The target was a bacterial toxin of the VapC family, from a type II toxin-antitoxin system. The site on it was built from several helices and adjoining loops, and combined a patch of aromatic and aliphatic side chains with glutamates at one side and glutamines at the other.

Target sequence: MSKIYYLEDIVSLQNKKVFFDTNILIYLFYSSEEQQQECAKLYNKLLELKIPCYTNFLNISEFYSRCMKIEFAIAKDKDEKLLYKKFRNSPDGLKIEKEISCIAKALLDKFFLATIDFDKKFIAKALDNKTIDLCDKALVEICKQKNMILFTNDKDFKNTNLNILALHDF

Starting sequence of the 64-residue minibinder: MLSRRRKHKIRATYMLSGSKEAIEVIRELAGDPEARRKAIEELKKDFGGLEEFFDEHEDEIISS

All structures and binding outcomes here were computed, and none was measured.

The starting binder met the target mainly through its first helix. Its Arg4 and Arg5 faced the target's Glu71 and Glu99, its His8 and Arg11 lay along the target loop around Ser31, and its Ala12, Met15 and Leu16 covered the hydrophobic surface around the target's Phe29 and Ile103. Each round put one mutation into the reference, meaning the best design up to that point, and compared the two.

In round 1, the predicted affinity was compromised by A12Y. The binder's Ala12, in the first helix, had rested its methyl group against the target's Ile103, whereas the tyrosine variant could not be placed with confidence. My inference was that the helix lay too close to the target here to admit an aromatic ring. The starting design remained the reference.

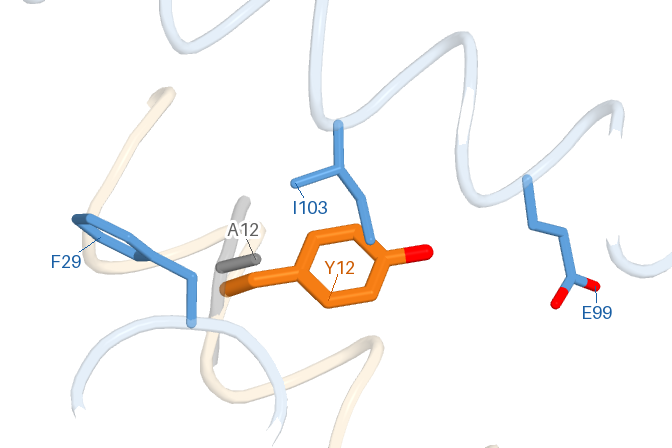
The A12Y site, with the binder's old side chain in gray, its new one in orange, and the target's Phe29, Glu99 and Ile103 in blue. Only one of the repeated predictions is pictured each time, with dashes for its possible hydrogen bonds; the text counts only contacts that most of the models share.

What was modelled in round 2 was L16W, and it appeared to impair binding severely. One helical turn beyond Ala12, the binder's Leu16 had nestled among the target's Phe29, Ala106, Leu107 and Lys110. Tryptophan gave no reliable pose, perhaps because its rigid indole was too large for that mostly nonpolar hollow, and leucine stayed.

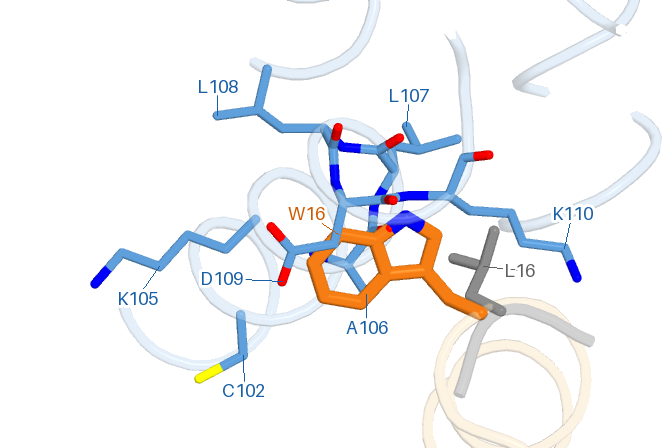
The L16W variant laid onto the earlier design's pose, near target residues including Ala106, Leu107 and Lys110.

R5K, in round 3, probably impaired binding a great deal, going by the prediction. Near the start of the first helix, the binder's Arg5 had leaned on the target's Glu71 and Ile96 and formed a salt bridge with Glu99, while lying close to the like charge of the target's Lys95. Lysine preserved the charge, yet the binder's placement became uncertain. The contacts did not explain so large a loss from so mild a swap, which was dropped.

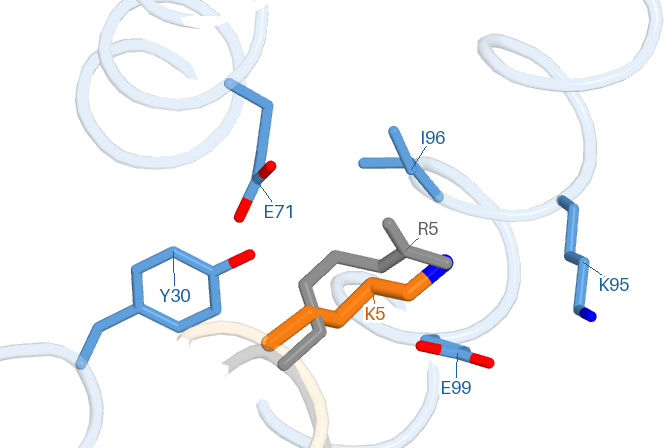
R5K beside the target's Glu71, Lys95, Ile96 and Glu99.

In round 4, R4W lowered predicted binding. The binder's neighbouring Arg4 had made a salt bridge with the target's Glu71, and no dependable pose emerged with tryptophan. A bulky, neutral ring plausibly suited this acidic spot less well, although the lost charge and the added bulk could not be separated. Arginine was retained.

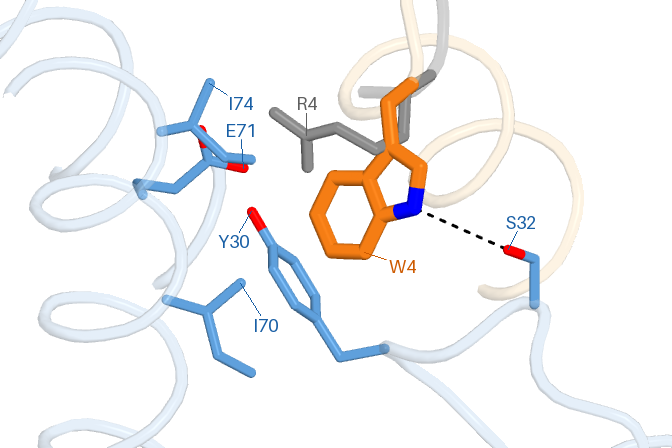
R4W with the target's Ile70, Glu71 and Ile74 among the surrounding residues.

Carrying L16F in round 5, the binder was expected to attach far less firmly. Leucine's fit between the target's Phe29 and the helix bearing Ala106 and Leu107 again gave way to an ill-defined complex. Since phenylalanine is also hydrophobic, the result suggested that shape mattered here, with a branched aliphatic side chain fitting where a flat ring did not. The reference was unchanged.

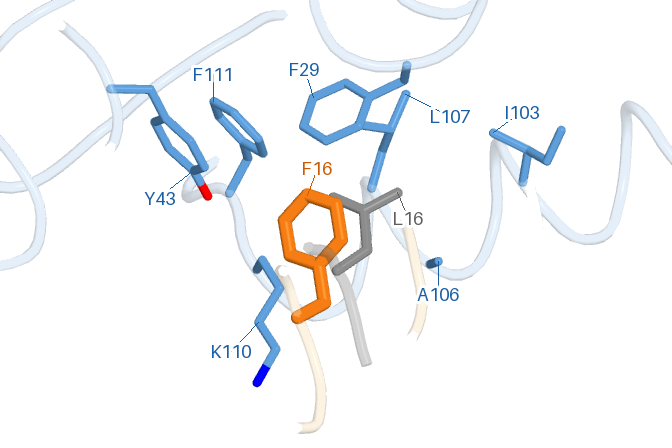
L16F amid the target's Phe29, Ala106, Leu107, Lys110 and Phe111.

The computed affinity of the K45Q variant, in round 6, stayed about level with the reference. The binder's Lys45, in its third helix, had only grazed the target's Gln37, and glutamine made no lasting contact. There seemed to be little to gain or lose at this fringe, and the mutation was not kept.

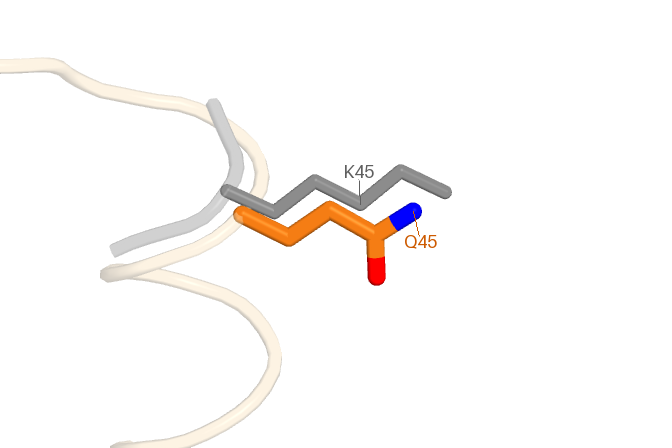
K45Q on the binder, with no target residue near enough to be drawn.

In round 7, predicted affinity was essentially unaltered by G48Y. Gly48, in a binder loop, had hydrogen-bonded through its backbone to the target's Gln36. Tyrosine instead lay against the target's Gln37, Ala40 and Lys41. The new packing may have just offset the lost hydrogen bond, or this edge of the site may have counted for little. Glycine stayed.

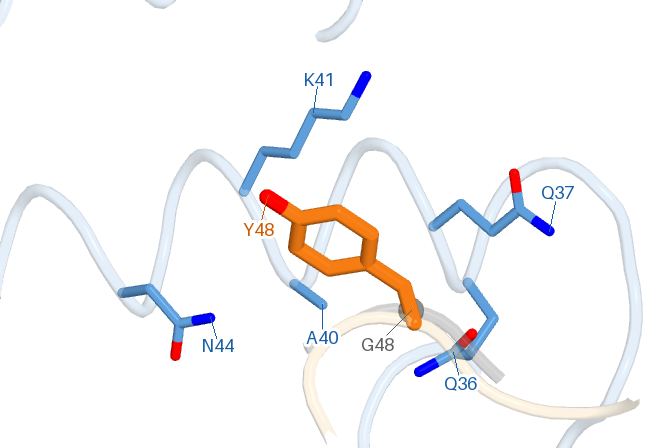
G48Y next to the target's Gln36, Gln37, Ala40 and Lys41.

Round 8 modelled F47Y, which appeared to leave binding unaffected. In the same binder loop, Phe47 had touched the target's Ser32 and Gln36, while tyrosine kept only the contact with Ser32. These polar surroundings apparently tolerated a hydroxyl group without offering it a hydrogen bond, so the starting design was still the reference.

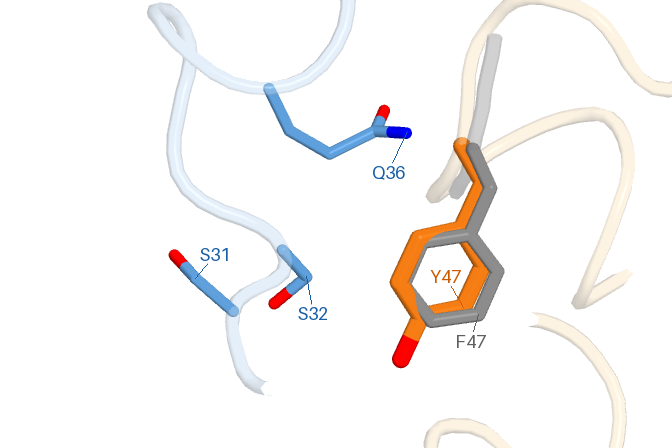
F47Y alongside the target's Ser31, Ser32 and Gln36.

K9R, in round 9, was predicted to improve binding greatly. The binder's Lys9, in the first helix, had held no stable contact, but arginine lay against the target's Glu99 and Ile103. Its longer reach and flat, charged guanidinium group probably suited a place where an acid bordered a hydrophobic surface.

Other contacts shifted too. The binder's Arg6 gained a salt bridge to the target's Glu99 and replaced Arg5 as the positive charge near the target's Lys95. The binder's Arg11 exchanged a hydrogen bond to the backbone of the target's Leu28 for one to Gln36, and its Arg4 lost the salt bridge to the target's Glu71. The benefit may therefore have come partly from the helix settling differently. K9R was carried forward in the new reference.

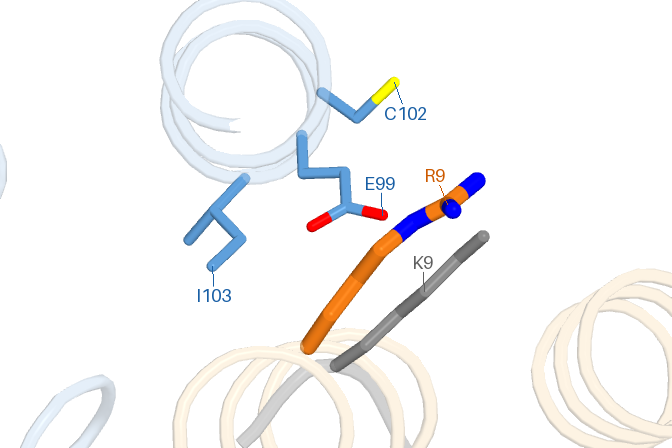
K9R with the target's Glu99, Cys102 and Ile103.

In round 10, H8F raised computed binding. The binder's His8 had sat against the target loop of Tyr30, Ser31 and Ser32, and phenylalanine kept those same partners, while the adjacent binder Arg9 now also reached the target's Cys102. I inferred that a somewhat larger, less polar ring covered the loop better and cost less to remove from water. The reference now held both K9R and H8F.

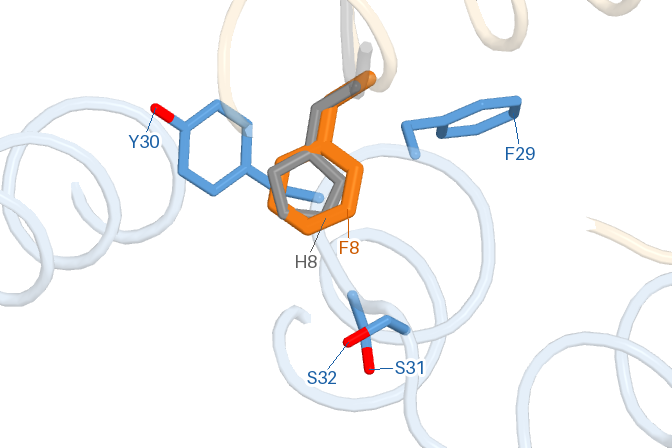
H8F by the target's Phe29, Tyr30, Ser31 and Ser32.

Carrying R5S in round 11, the binder was expected to attach more firmly. Its Arg5 had touched the target's Glu71 and Ile96 and paired with Glu99. Serine gave up the salt bridge and the Glu71 contact, and sat against Ile96 and Glu99. Elsewhere the binder's Arg4 gained the target's Ile74, its Met15 gained the target's Leu28, and its Phe8 slipped away from the target's Ser32.

Lysine had fared badly at this position, so positive charge alone was evidently not the requirement. With the binder's Arg6 and Arg9 now at the target's Glu99, a small neutral residue may have relieved crowding among long cationic side chains. Lysine had been tried before K9R and H8F, however, so the two results were not directly comparable. R5S joined the reference.

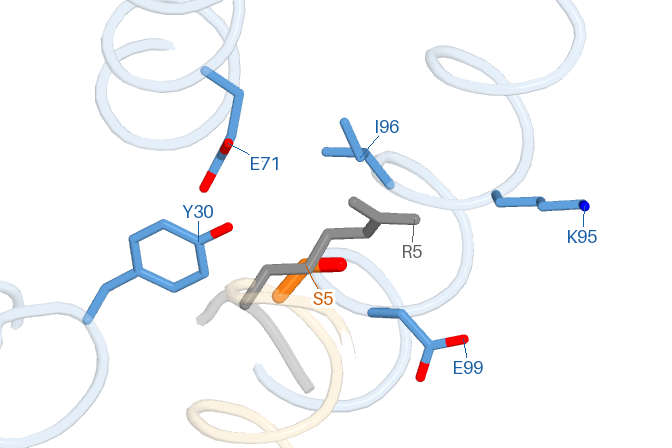
R5S near the target's Glu71, Lys95, Ile96 and Glu99.

The predicted affinity of the R11Y variant, in round 12, sank below the reference. The binder's Arg11, midway along the first helix, had hydrogen-bonded to the backbone of the target's Ser31 and rested on Gln36. Tyrosine stayed against Gln36 and hydrogen-bonded to it, but lost the backbone bond. The binder's Met15 also moved from the target's Leu28 to Tyr43, and its Phe47 touched the target's Ser32 again. Arginine's hold on the loop backbone was probably worth more than these replacements, and it was retained.

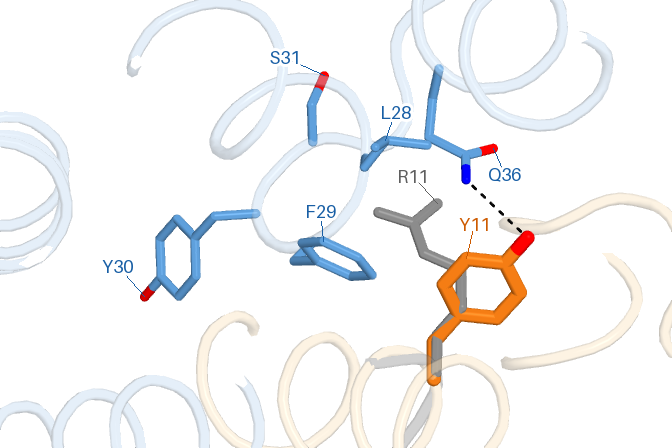
R11Y with the target's Leu28, Phe29, Ser31 and Gln36 nearby.

In round 13, modelled affinity was essentially unaltered by E52K. Neither glutamate nor lysine at this position in the binder's fourth helix engaged the target consistently, which probably explained why even a charge reversal went unnoticed. The mutation was left behind.

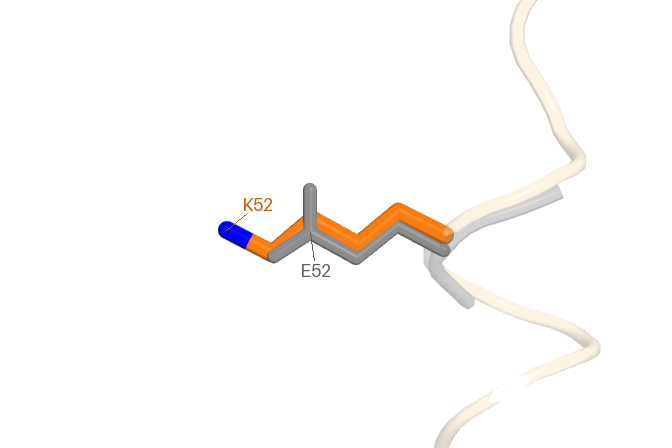
E52K on the binder, with no target residue in drawing range.

What was modelled in round 14 was M15L, and it appeared to leave binding much as it was. The binder's Met15, in the first helix, had lain across the target's Leu28 and Phe29. Leucine kept Phe29, lost Leu28 and made a backbone hydrogen bond to the target's Tyr43, while the binder's Arg11 picked up a hydrogen bond to the target's Gln36. Either medium-sized hydrophobic residue seemed able to cover this patch, and methionine stayed.

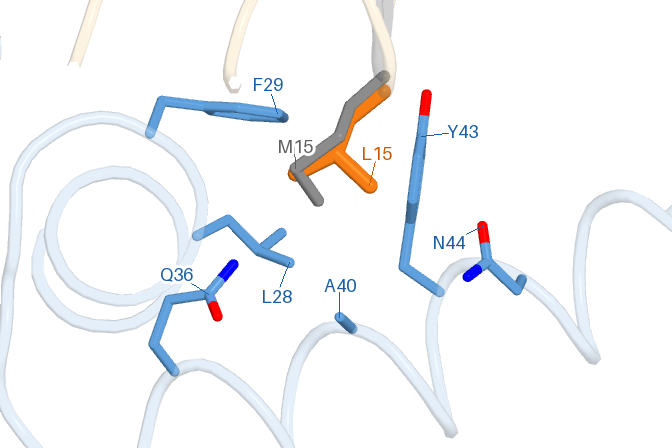
M15L facing the target's Leu28, Phe29, Gln36 and Tyr43.

L16K, in round 15, was predicted to impair binding severely. In the reference, the binder's Leu16 was surrounded by the target's Phe29, Ala106, Leu107, Lys110 and Phe111. Lysine yielded no trustworthy pose, plausibly because it would have buried a charge in a nonpolar hollow with another lysine at its rim. Taken with the aromatic variants, this suggested a need for both modest size and hydrophobicity. Leucine was kept.

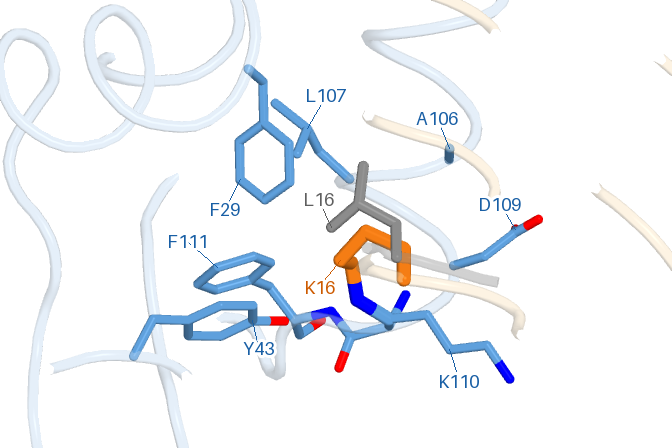
L16K among the target's Phe29, Ala106, Leu107, Lys110 and Phe111.

In round 16, F54L kept computed binding steady. The binder's Phe54, in the fourth helix, had no persistent contact with the target, and neither did leucine. The binder's Met15 lost touch with the target's Leu28 at no evident cost, much as had happened with M15L. The mutation was not adopted.

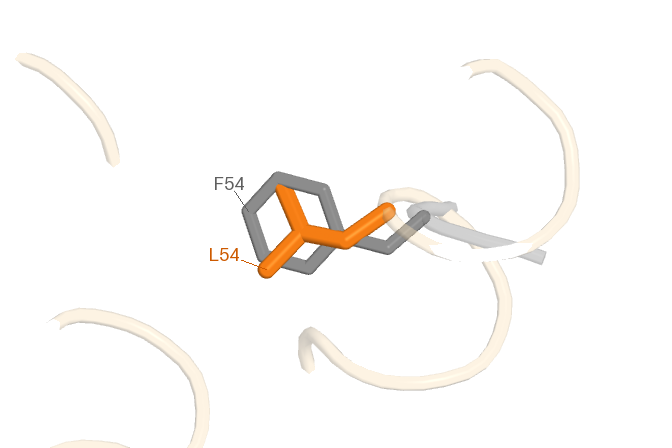
F54L on the binder, with no target residue close enough to appear.

The best design overall was thus the one from round 11, combining R5S, H8F and K9R. It was predicted to bind far better than the starting design, and its interface was modelled with confidence.

Final sequence: MLSRSRKFRIRATYMLSGSKEAIEVIRELAGDPEARRKAIEELKKDFGGLEEFFDEHEDEIISS

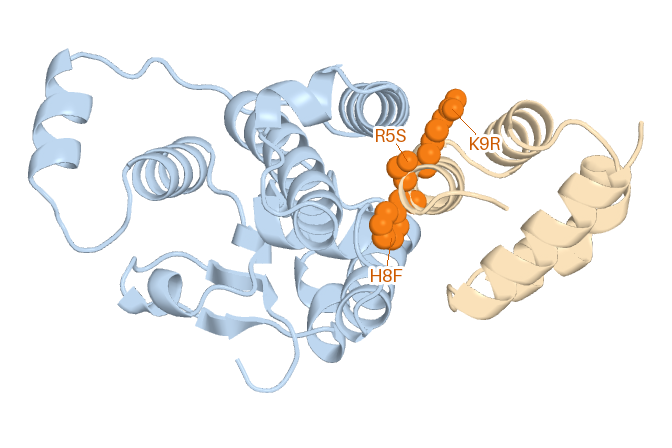
The whole final complex, with the target in pale blue, the binder in pale orange, and the side chains changed by R5S, H8F and K9R as orange spheres.

Taken together, the predictions favored a binder whose first helix carried the interface, with closely fitted nonpolar side chains over the target's hydrophobic patch. That meant a small residue such as alanine at binder position 12, against the target's Phe29 and Ile103, and methionine or leucine at position 15. At position 16 it meant leucine, in the hollow lined by the target's Phe29, Ala106, Leu107, Lys110 and Phe111. Along the target's Tyr30 and Ser31 loop, they favored phenylalanine over histidine at binder position 8, and arginine at position 11 to hydrogen-bond to the loop backbone.

On the acidic side, they favored arginine at binder position 4, which in the final model again paired with the target's Glu71, and especially at position 9, which joined the binder's Arg6 in bridging to the target's Glu99. With those arginines in place, a small serine was preferred at position 5. The substitutions they argued against were aromatic rings at binder positions 4, 11, 12 and 16, and lysine at positions 5 and 16, while the changes tried at positions 45, 47, 48, 52 and 54 offered no predicted gain.